Designing a nanobody against UPF0235 protein DCZ38_02075

The target is the bacterial UPF0235 protein DCZ38_02075.

Target sequence: MNKKITGAKFYTWNSNNLLLEAQIQTKANKNAFIGEHNNRLKIAITAAPTDGKANEHLIKFLAKYFGVSQNQVKIIKGLRSKLKSIMISSPKKNIDKFRSKLNGR

Starting nanobody, numbered sequentially along the chain: QVQLVESGGGLVQAGGSLRLSCAASGRTSDIYSMGWFRQAPGKERDIVAAITWEEGITYYADSVKGRFTISRDNAKNTVYLQMNSLKPEDTAVYYCNAETEDRRTGEYSESWGQGTQVTVSS

All structures and binding effects here are predicted by computation, and none comes from an experiment.

Q: In the nanobody's CDR3, E99 forms a salt bridge with target K77 and hydrogen bonds to the backbone of G78 and L79. What does E99D do?

A: It is predicted to boost binding and becomes the current lead. D99 keeps the same contacts, while binder Y32 gains a hydrogen bond to target K74 and binder S33 loses one to K77. The shorter acid may let the neighboring loops settle more favorably.

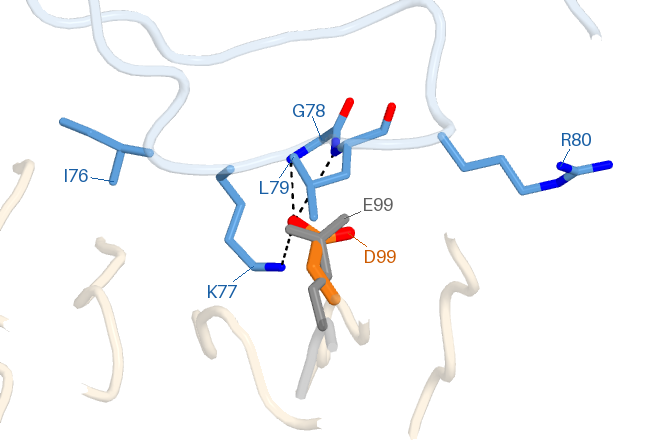
E99D beside target K77, G78 and L79, with the old side chain gray, the new one orange and target residues blue. Throughout, dashed lines are the polar contacts of just the one model drawn; the text follows the consensus of the predictions, so the two can differ.

Q: S33 in CDR1 hydrogen bonds to the backbone of target I76. How does S33V fare?

A: It is predicted to be severely damaging, leaving no reliable binding pose. Valine lacks the hydroxyl, and its branch may crowd the target backbone.

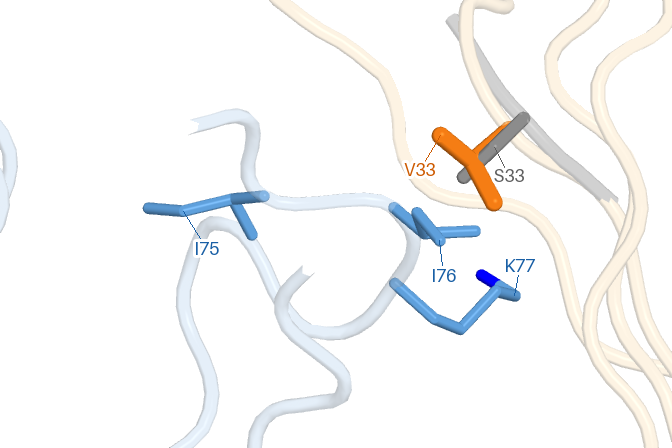
S33V laid onto the earlier pose, near target I75, I76 and K77.

Q: Y108 in CDR3 rests against target N55, L79 and R80. What follows from Y108H?

A: Predicted binding diminishes sharply, and the nanobody cannot be placed with confidence. Histidine is smaller and more polar, but the contacts do not establish why it fares so badly.

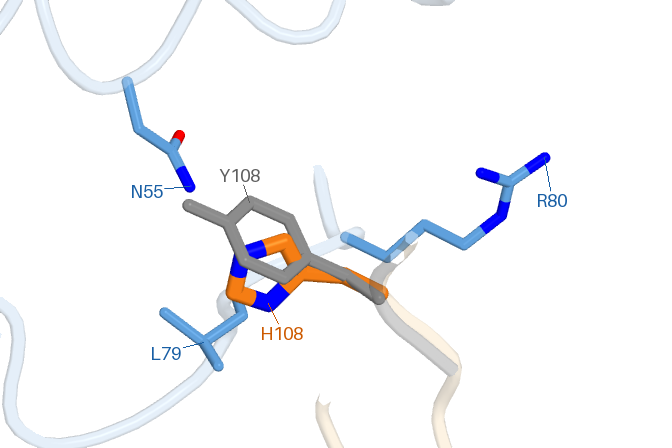
Y108H laid onto the earlier pose, near target N55, L79 and R80.

Q: What about Y108F, which removes only the hydroxyl from that same side chain?

A: This is predicted to be tolerated, with little change, and the current lead keeps tyrosine. F108 still meets target L79 and R80 and trades N55 for G52, suggesting that the hydroxyl is dispensable.

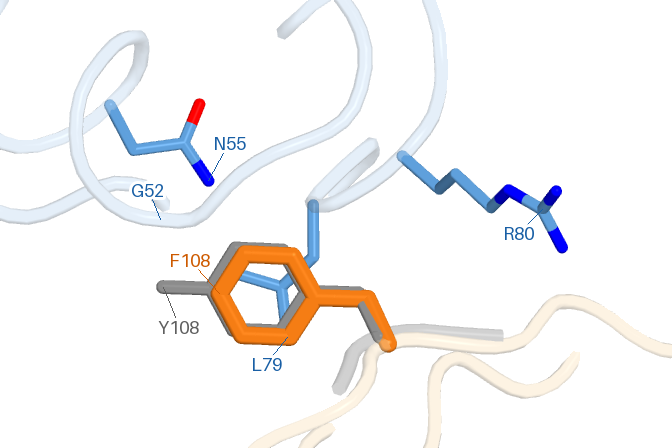
Y108F with target G52, N55, L79 and R80.

Q: In CDR3, A98 grazes target K77 and S109 grazes R80. What happens with A98K and S109G together?

A: The pair is predicted to be advantageous, and both substitutions carry forward. Both positions remain marginal contacts. Elsewhere, binder S33 regains its hydrogen bond to target K77 and binder Y108 reaches D51, while binder Y59 and D99 lose packing against S85 and G78, respectively. A shift in loop shape may be responsible, but neither substitution can be credited alone.

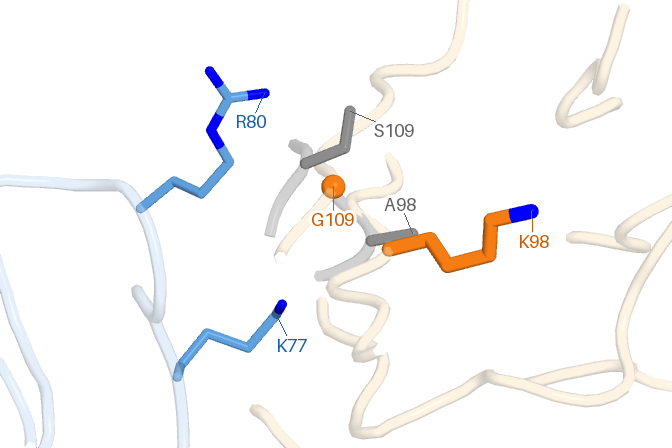
A98K and S109G with target K77 and R80.

Q: Binder S33 now hydrogen bonds to target K77 and the I76 backbone, and I57 in CDR2 lies against target I76 and M87. How do S33T and I57L perform together?

A: Conservative as they look, they are predicted to diminish binding greatly, and no dependable pose emerges. Threonine's extra methyl may not fit, or leucine's different branching may spoil the hydrophobic packing.

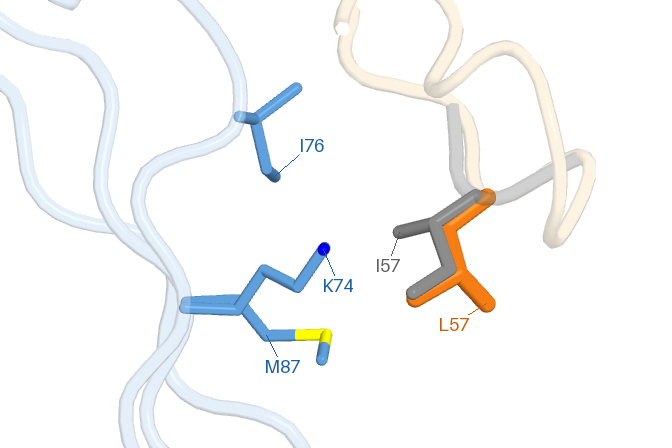
I57L laid onto the earlier pose, near target K74, I76 and M87.

Q: Y59 in CDR2 touches target L19, E21 and I76 and hydrogen bonds to E21. What is the effect of Y59T?

A: A predicted boost in binding makes this variant the current lead. T59 keeps the contacts with L19 and I76 but gives up E21. Framework D62 now touches target T12, and binder S33 again loses its bond to K77. The smaller side chain may let this side of the nanobody approach more closely.

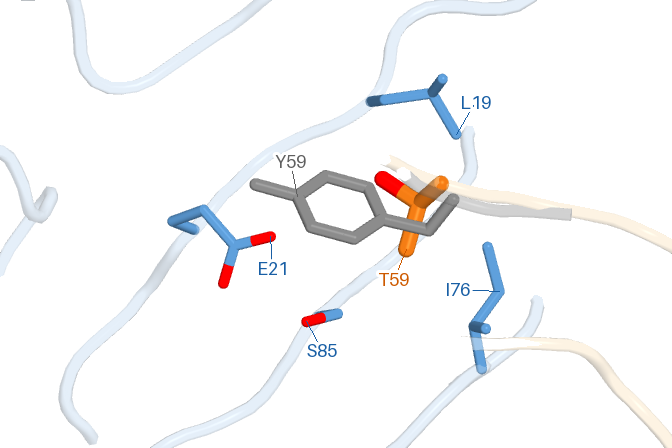
Y59T with target L19, E21, I76 and S85.

Q: Binder S33 retains its bond to the target I76 backbone, while N97 in CDR3 lies along target K77 and hydrogen bonds to it. What do S33P and N97H do?

A: The combination is predicted to be highly damaging, with no convincing complex. Proline cannot donate serine's hydrogen bond, and histidine may be too bulky beside K77. Either could account for the loss.

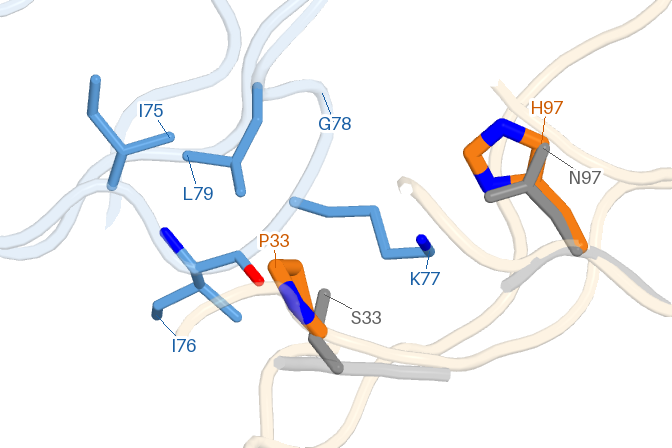
S33P and N97H laid onto the earlier pose, near target I75 through L79.

Q: Binder D99 pairs with target K77 and bonds to the backbone of G78 and L79. What if D99E restores the original glutamate?

A: Binding is predicted to diminish steeply, and the pose becomes uncertain. Glutamate makes these contacts in the starting design, so the size of the drop is unexplained. Perhaps the intervening substitutions leave less room for its extra length.

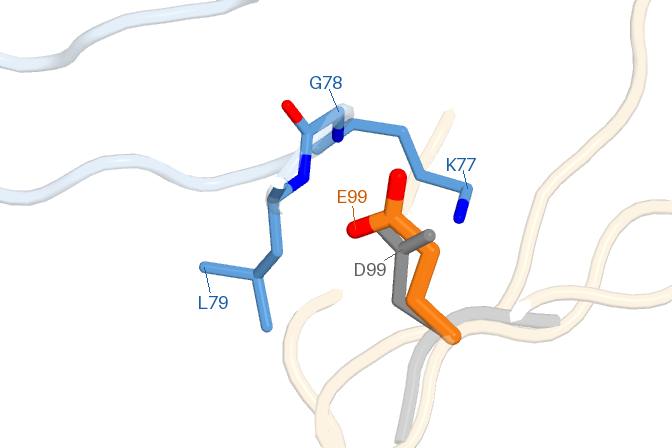
D99E laid onto the earlier pose, near target K77, G78 and L79.

Q: G35 in CDR1 only brushes target K77, the salt-bridge partner of binder D99. How does a variant with G35L and D99N behave?

A: The prediction is heavily damaging, without a trustworthy pose. Asparagine removes the charge that complements K77, and leucine may take space the lysine needs, though their effects cannot be separated.

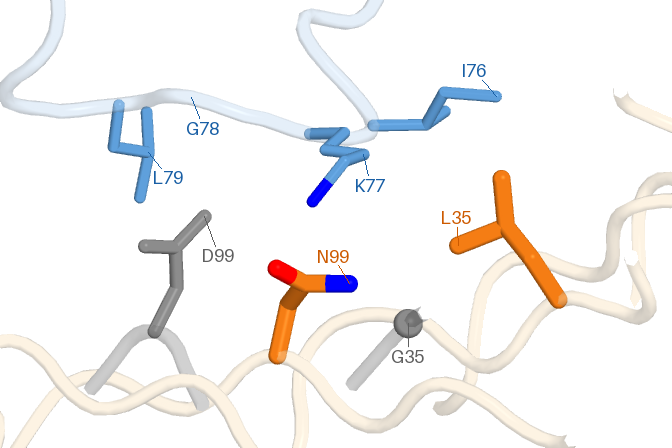
D99N and G35L with target I76 through L79.

Q: Y32 in CDR1 hydrogen bonds to target K74 and the I75 backbone and leans on L79, while T58 in CDR2 scarcely reaches target L19. What comes of Y32L with T58W?

A: Together they are predicted to diminish binding markedly, and no clear pose remains. Leucine cannot reproduce tyrosine's side-chain hydrogen bonds, although the large tryptophan could also disturb CDR2.

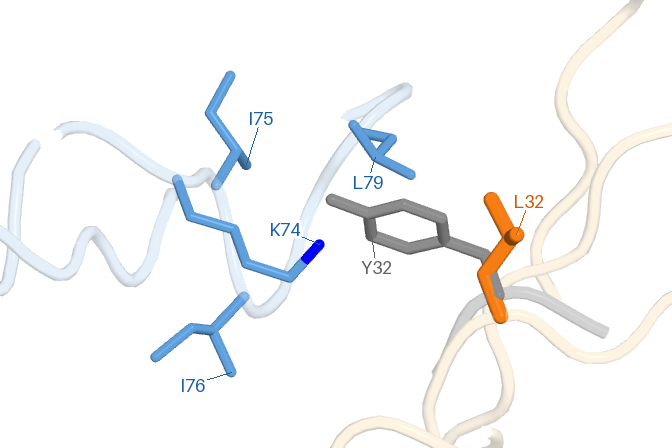
Y32L with target K74, I75, I76 and L79.

Q: In the current lead, Y108 contacts target D51, G52, L79 and R80 and hydrogen bonds to N55. What does Y108E change?

A: Predicted binding is essentially unchanged, so the substitution is tolerated but not carried forward. E108 keeps the N55 bond and the packing against L79 and R80, while losing D51 and G52. An aromatic ring seems unnecessary here, so size and polarity alone do not explain the histidine result.

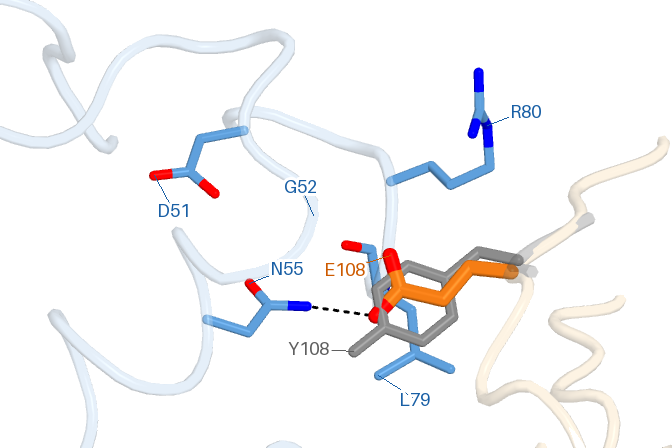
Y108E with target D51, G52, N55, L79 and R80.

Q: Binder Y32 bonds to target K74 and I75, and binder D99 pairs with K77. How do Y32F and D99N, which roughly preserve both shapes, turn out?

A: They are predicted to be very damaging, and the complex is no longer modelled reliably. Shape alone appears insufficient, with the missing hydroxyl, the missing charge or both likely to blame.

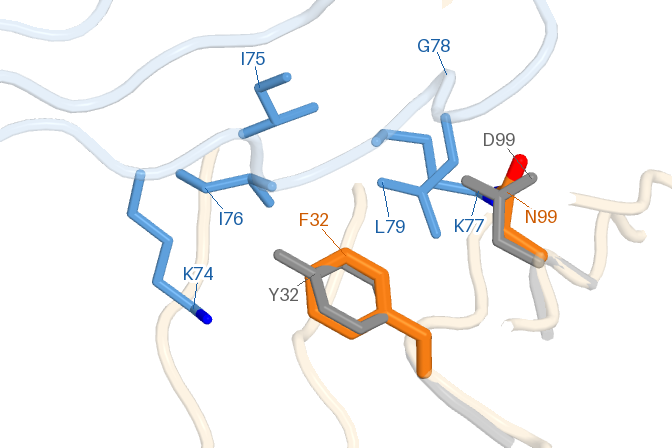
Y32F and D99N laid onto the earlier pose, near target K74 through L79.

Q: Binder G35 has only glancing contact with target K77. What does G35Y do on its own?

A: It is predicted to diminish binding drastically, with no credible pose. Glycine probably leaves room for K77 that a large side chain would fill, which also fits the variant containing G35L.

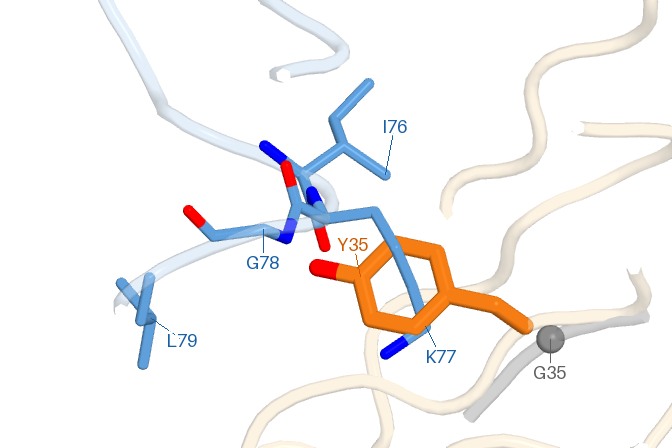
G35Y laid onto the earlier pose, near target I76 through L79.

Q: Binder S33 bonds to the backbone of target I76, and E110 in CDR3 just skims target R80. What results from S33I with E110F?

A: This variant is predicted to be strongly damaging and has no well-defined pose. Every variant replacing S33 fares similarly, which points to a tight polar site, although E110F may contribute.

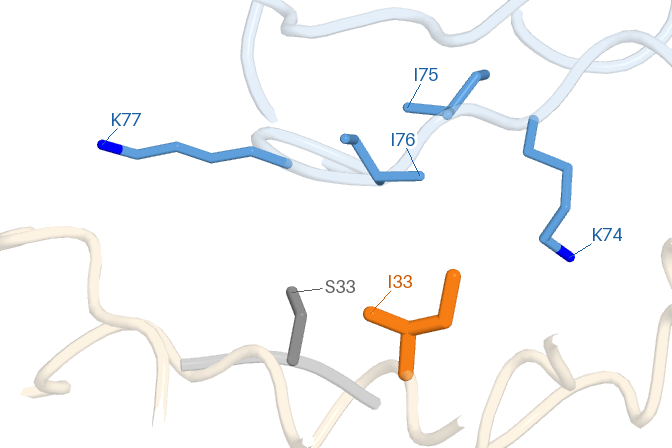
S33I with target K74 through K77.

Q: Binder Y32 engages target K74, I75 and L79, while binder E110 sits at the edge of R80. What about Y32R with E110P?

A: Predicted binding is greatly diminished, and the nanobody's placement is unresolved. Arginine may be repelled by target K74, and proline may distort CDR3, so neither can be singled out.

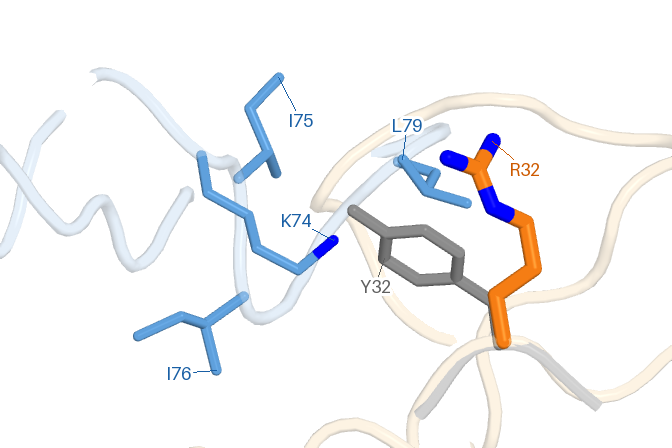
Y32R laid onto the earlier pose, near target K74, I75, I76 and L79.

The best design carries E99D, A98K, S109G and Y59T. It has a confidently modelled interface and is predicted to bind far better than the starting nanobody.

Final sequence: QVQLVESGGGLVQAGGSLRLSCAASGRTSDIYSMGWFRQAPGKERDIVAAITWEEGITTYADSVKGRFTISRDNAKNTVYLQMNSLKPEDTAVYYCNKDTEDRRTGEYGESWGQGTQVTVSS

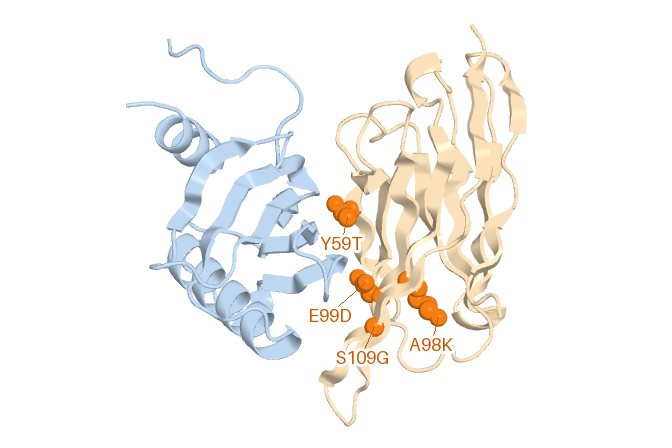
The final complex, with the target pale blue, the binder pale orange and side chains that differ from the start as orange spheres.

The predictions favor a binder that grips the target from K74 to L79 and surrounds K77. Binder D99 supplies a short acid for that lysine, N97 a hydrogen bond, and F37, I47 and A50 the packing, while G35 appears to leave it room. Binder Y32 and S33 offer hydroxyls to the target backbone, though only S33 is tested alone. Binder E55 pairs with target K74, and framework D46 with target R40.

Beside this core, the predictions favor compact packing on target I76 from binder T52, I57 and T59, with threonine preferred to tyrosine at 59. Binder position 108 accepts tyrosine, phenylalanine or glutamate against target L79 and R80. The changes to avoid are histidine at 108, bulk at 35, branched residues or proline at 33, and a longer acid at 99. On the less certain evidence of paired substitutions, the predictions also favor keeping the tyrosine at 32 and the negative charge at 99.